User: The target is a polysaccharide biosynthesis domain-containing protein from Digenea, possibly just one domain of it, and the binder is a nanobody.

Target sequence: MVDVDVKNYVNDPNIELQWAIRSYEHAETHFRLLCSVSDLAGLRLTRMDDRIYEEFCKVFPDLDVSLLSEDQLKSPESKALWRDFCNKFSEELEDYNLATLFRLDASKAYDEHNTCVGRLFLLNLHSLSVPRIQFLALEIARNRRGDNKPEVLRQLQ

Starting nanobody: QVQLVESGGGLVQPGGSLRLSCAASGFTFSTSSLGWFRQDPGKEREFVAALSGIGDTAAYADSVKGRFTISRDNAKNTLYLQMNNPKPEDTAVYYCARARYYELTKIPEDYAYWGQGTQVTVSS

Where is the site?

Reply: It spans the target's helix around T29 to S36, the loop from V37 to R47, and R132 on another helix. Numbering is sequential along each chain, without antibody conventions. Every structure and change in binding here is predicted, not measured.

User: Binder L104 in CDR3 grazes target E94. L104H would impair recognition. True?

Reply: Not true; predicted recognition stays steady, and the baseline stands. Histidine brushes target D95 instead, while binder Y102 gains a backbone hydrogen bond to R44 and G55 loses one to T29. Position 104 seems peripheral.

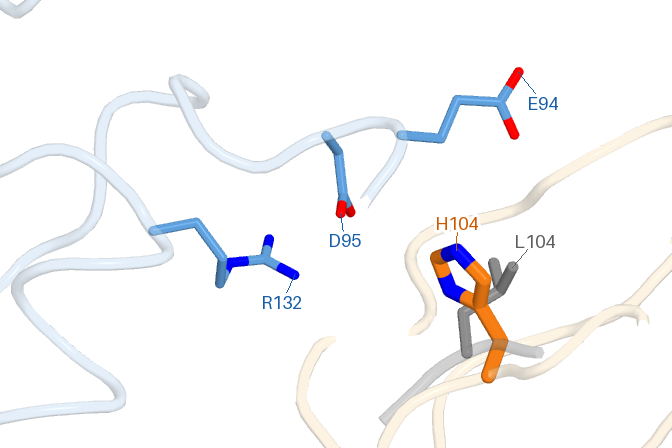
L104H near target E94, D95 and R132, with the old side chain gray, the new orange and target residues blue. These views use one predicted model apiece and draw its polar contacts as dashes; only those that persist from model to model count as bonds in the text.

User: Binder G53 in CDR2 lightly touches target T29. Would G53D bind better or worse than the baseline?

Reply: Worse, by prediction, with no reliable pose. There may be little room for a charged side chain so near the helix.

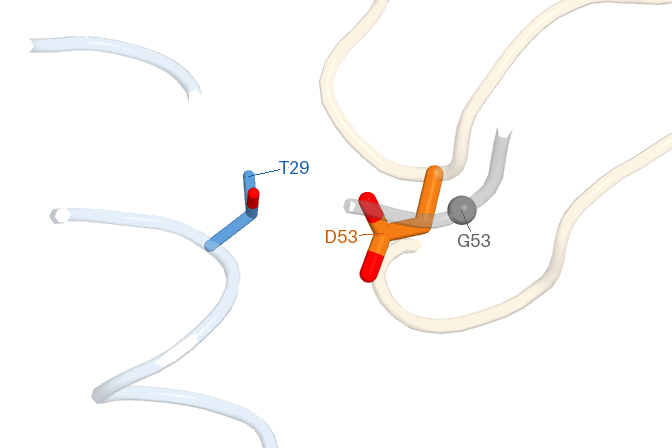
G53D overlaid on the earlier pose, beside target T29.

User: Its neighbour I54 rests on target H26, H30 and L33. How would I54L change the interaction?

Reply: It is predicted to strengthen it, so this becomes the baseline. Leucine lightly touches those residues plus T29 and L45, although binder G55 loses its hydrogen bond to T29. Its different branching may suit the helix, but such faint contacts don't establish the reason.

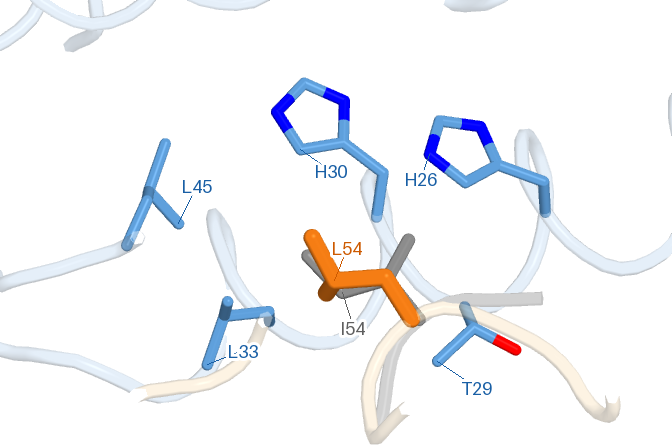
I54L with target H26, T29, H30, L33 and L45.

User: Binder T31 in CDR1 now skims target T29, R32 and L33. T31A would impair recognition. True?

Reply: True, predicted recognition is greatly impaired, and no dependable pose emerges. Threonine may help seat this arrangement, though its light contacts hardly explain so large a loss.

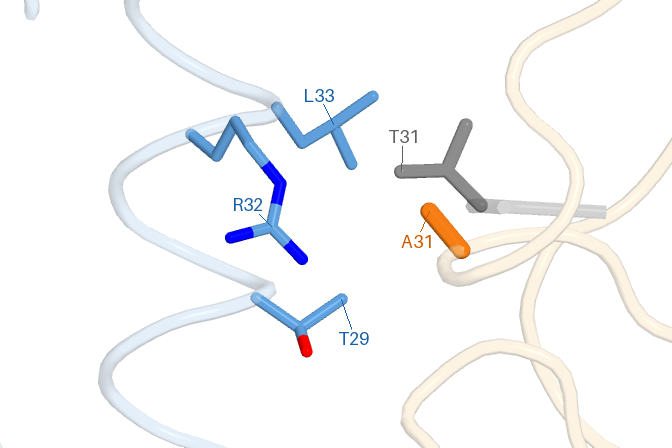
T31A with target T29, R32 and L33.

User: Binder Y101 in CDR3 lies against target R44, T46 and R47. Would Y101Q bind better or worse?

Reply: Worse than the baseline, as modelled. Glutamine keeps R44 and T46 and adds L45 but loses R47, while binder Y102 gains a backbone bond to R44. A broad ring probably covers this loop better than a slim, flexible chain.

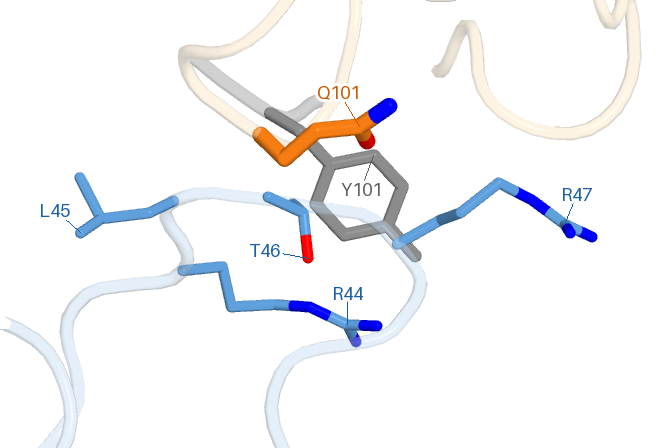
Y101Q with target R44, L45, T46 and R47.

User: Binder D110 in CDR3 forms a salt bridge with target R47. What would D110G do?

Reply: It is expected to weaken binding sharply, leaving the pose uncertain. Glycine removes the charge pairing and may also loosen CDR3.

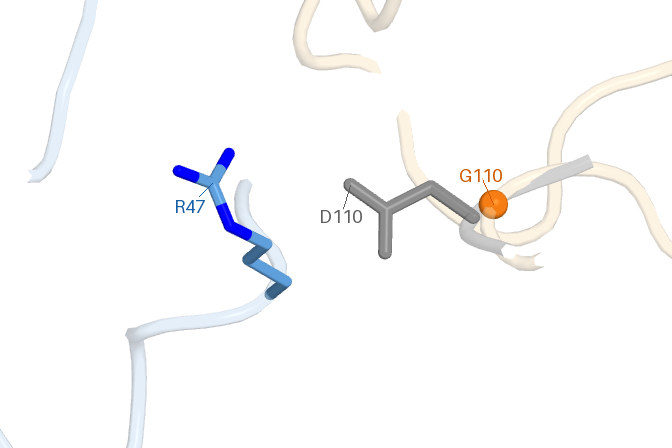
D110G with target R47.

User: Binder Y102 sits against target L33, L43 and L45, and bonds backbone to backbone with L45. Y102N would impair recognition. True?

Reply: True in the prediction, which finds no settled pose. Small, polar asparagine is probably a poor cover for these leucines.

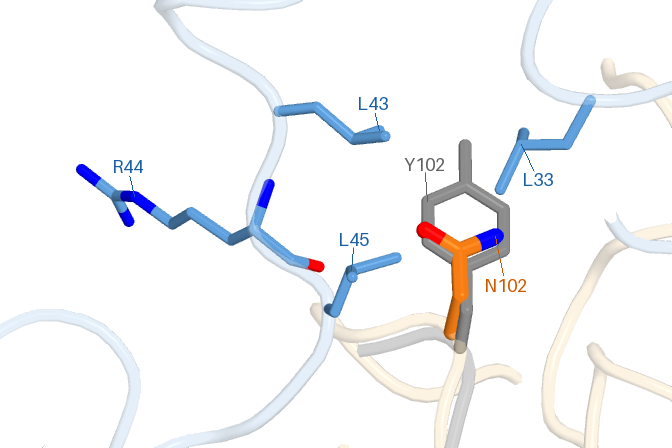
Y102N with target L33, L43, R44 and L45.

User: At that same leucine patch, would Y102F bind better or worse?

Reply: It is predicted to bind worse. Phenylalanine keeps L33, L45 and the backbone bond but loses L43. Elsewhere, binder T31 settles onto R32 and L104 loses packing against E94. Tyrosine's hydroxyl seems to matter, perhaps by positioning the ring.

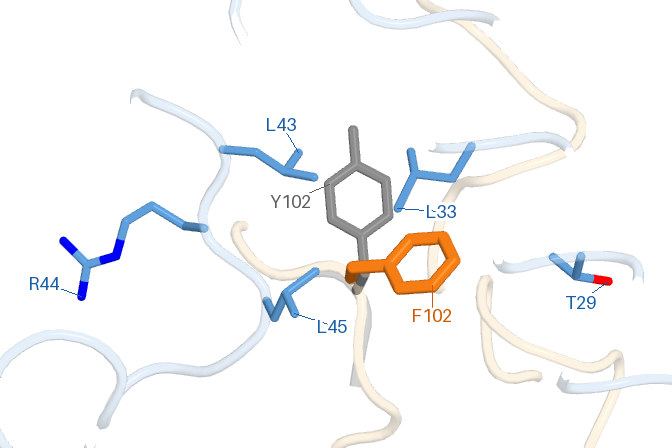
Y102F with target T29, L33, L43, R44 and L45.

User: How would Y102G, removing that side chain from the leucines altogether, change the interaction?

Reply: It would greatly weaken the computed interaction, with no trustworthy pose. Glycine can still form backbone bonds, so lost packing and added flexibility are the likely causes.

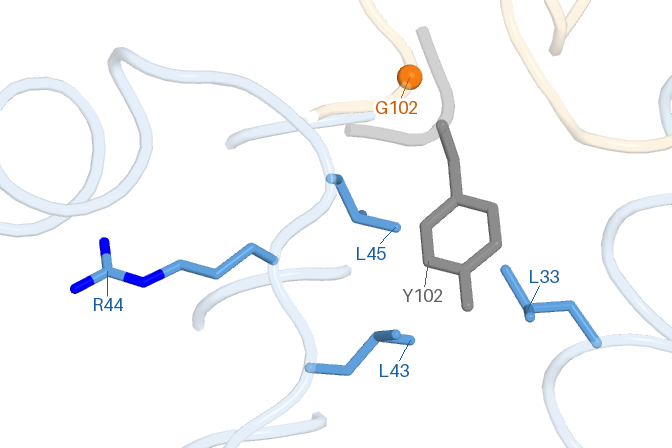
Y102G with target L33, L43, R44 and L45.

User: Back at binder Y101, against target R44, T46 and R47: Y101S would impair recognition. True?

Reply: True, and the predicted loss is large, with no clear pose. Serine fares worse than glutamine did, plausibly because it is too short to span the loop.

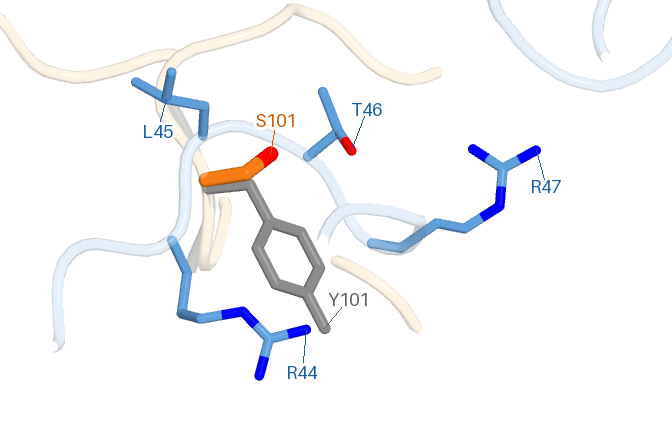
Y101S overlaid on the earlier pose, with target R44, L45, T46 and R47.

User: Binder S32 in CDR1 has no steady target contact. Would S32Y bind better or worse?

Reply: Better, by prediction, and it joins I54L in the baseline. Tyrosine has no steady contact either, but the pose shifts. Binder T31 now rests on target V37 and L43, and L54 on R32. Binder Y102 loses L43 and its backbone bond to L45, and E103 leaves L136. The bulky ring probably acts indirectly, by reshaping the binder's loops.

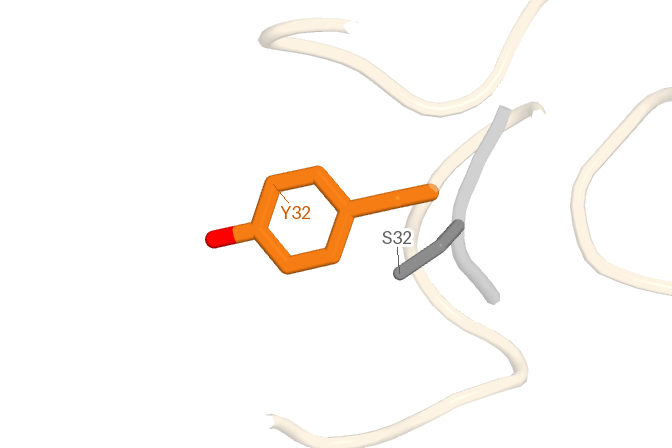
S32Y with the old binder overlaid on the new pose and no target residue near enough to draw.

User: Binder Y102 now covers target L33 and L45, with a backbone bond to R44. How would Y102F change things here?

Reply: It would weaken predicted binding severely, with no reliable pose. Both arrangements favor keeping the hydroxyl, though the contacts don't show why.

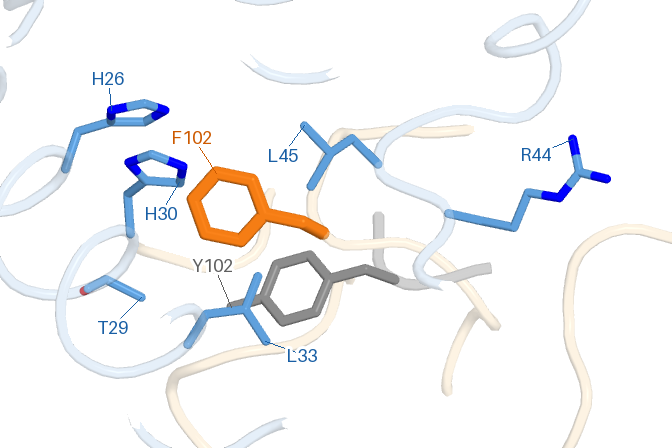
Y102F with target H26, T29, H30, L33, R44 and L45.

User: Binder L54 presses on target T29, R32 and L33. L54N would impair recognition. True?

Reply: True, heavily so in the model, and the pose is unresolved. Asparagine is similar in size, so its polarity probably suits this helix face poorly.

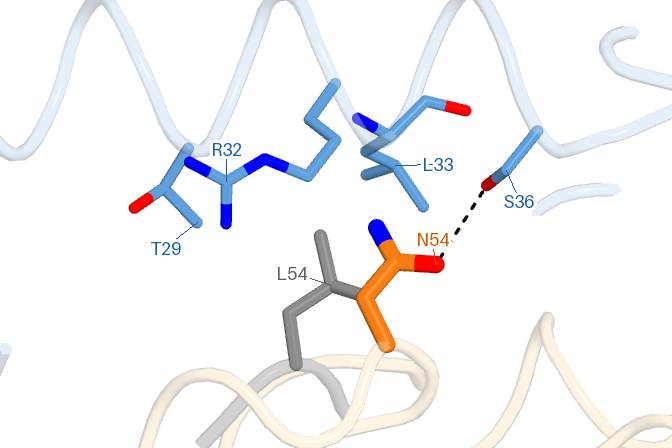
L54N with target T29, R32, L33 and S36.

User: Would Y102E, at the binder position covering target L33 and L45, bind better or worse?

Reply: Far worse, as computed, without a convincing pose. Despite nearby arginines, placing a charge against leucines is likely costly, as is losing the ring.

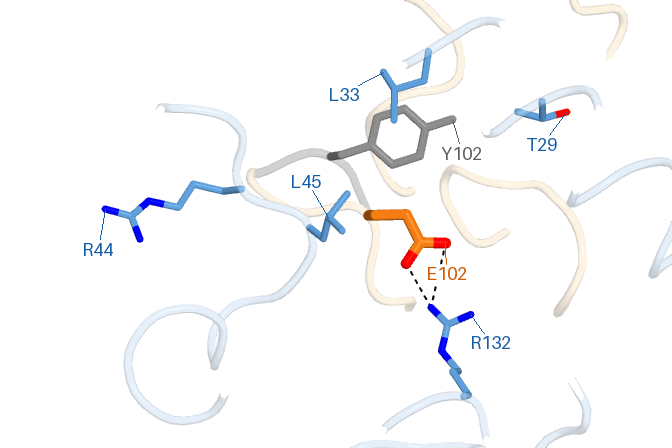
Y102E with target T29, L33, R44, L45 and R132.

User: Binder T31 currently leans on target V37 and L43. How would T31A change the interaction?

Reply: It is predicted to strengthen it greatly, and becomes part of the baseline. Alanine lightly touches L33, V37 and L43, where a small nonpolar group may fit better than threonine with its hydroxyl. The same substitution was strongly disfavored before S32Y moved this residue to new surroundings.

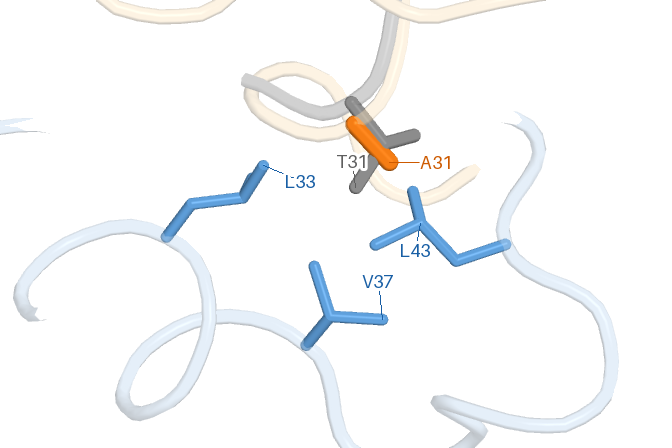
T31A with target L33, V37 and L43.

User: Binder Y101 lies along target R44, L45, T46 and R47. Y101K would impair recognition. True?

Reply: True; predicted recognition falls steeply and no firm pose remains. Like glutamine and serine, lysine lacks the ring, and the arginines may also repel it.

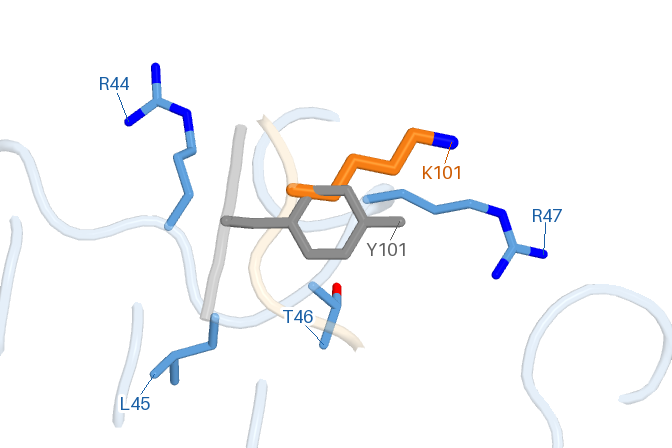
Y101K overlaid on the earlier pose, with target R44, L45, T46 and R47.

User: Binder R100 in CDR3 just brushes target R44. Would R100D bind better or worse?

Reply: Neither; it is predicted to bind about the same, so the baseline keeps arginine. Aspartate also only brushes R44, perhaps too loosely for charge reversal to matter.

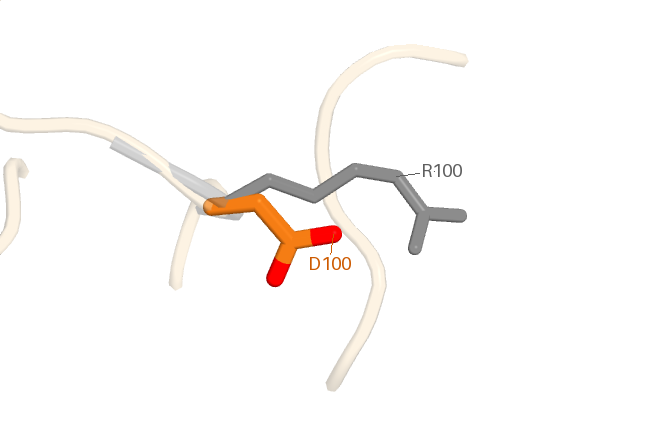
R100D, with no target residue near enough to draw.

User: Which design comes out best?

Reply: T31A/S32Y/I54L, which has a confidently modelled interface and is predicted to bind far better than the start.

Final sequence: QVQLVESGGGLVQPGGSLRLSCAASGFTFSAYSLGWFRQDPGKEREFVAALSGLGDTAAYADSVKGRFTISRDNAKNTLYLQMNNPKPEDTAVYYCARARYYELTKIPEDYAYWGQGTQVTVSS

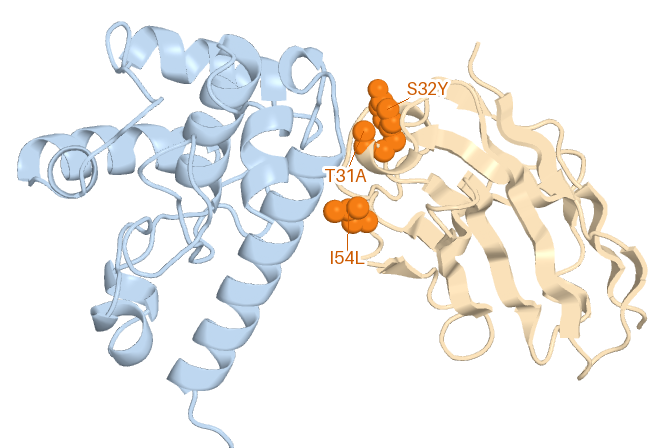
The whole final complex, with the target pale blue, the binder pale orange and side chains changed from the start as orange spheres.

User: What does this target want from a binder?

Reply: The predictions favor tyrosines at binder 101, along the target's R44 to R47 loop, and at 102, over L33 and L45. They favor leucine at 54 against T29, R32 and L33, and tyrosine at 32 together with a small alanine at 31.

Backbone bonds from binder Y102 to target R44 and from E103 to L45 hold the loop. E103 also pairs with target R132, binder S30 hydrogen-bonds to S36, and D56 rests on T29, though no step tests those three binder residues. D110 is worth keeping, but its salt bridge to R47 belongs to the earlier pose.

The predictions disfavor small, polar or charged replacements for Y101 and Y102, even phenylalanine at 102, as well as asparagine at 54, aspartate at 53 and alanine at 31 without S32Y. Positions 100 and 104 each tolerate the one substitution tried.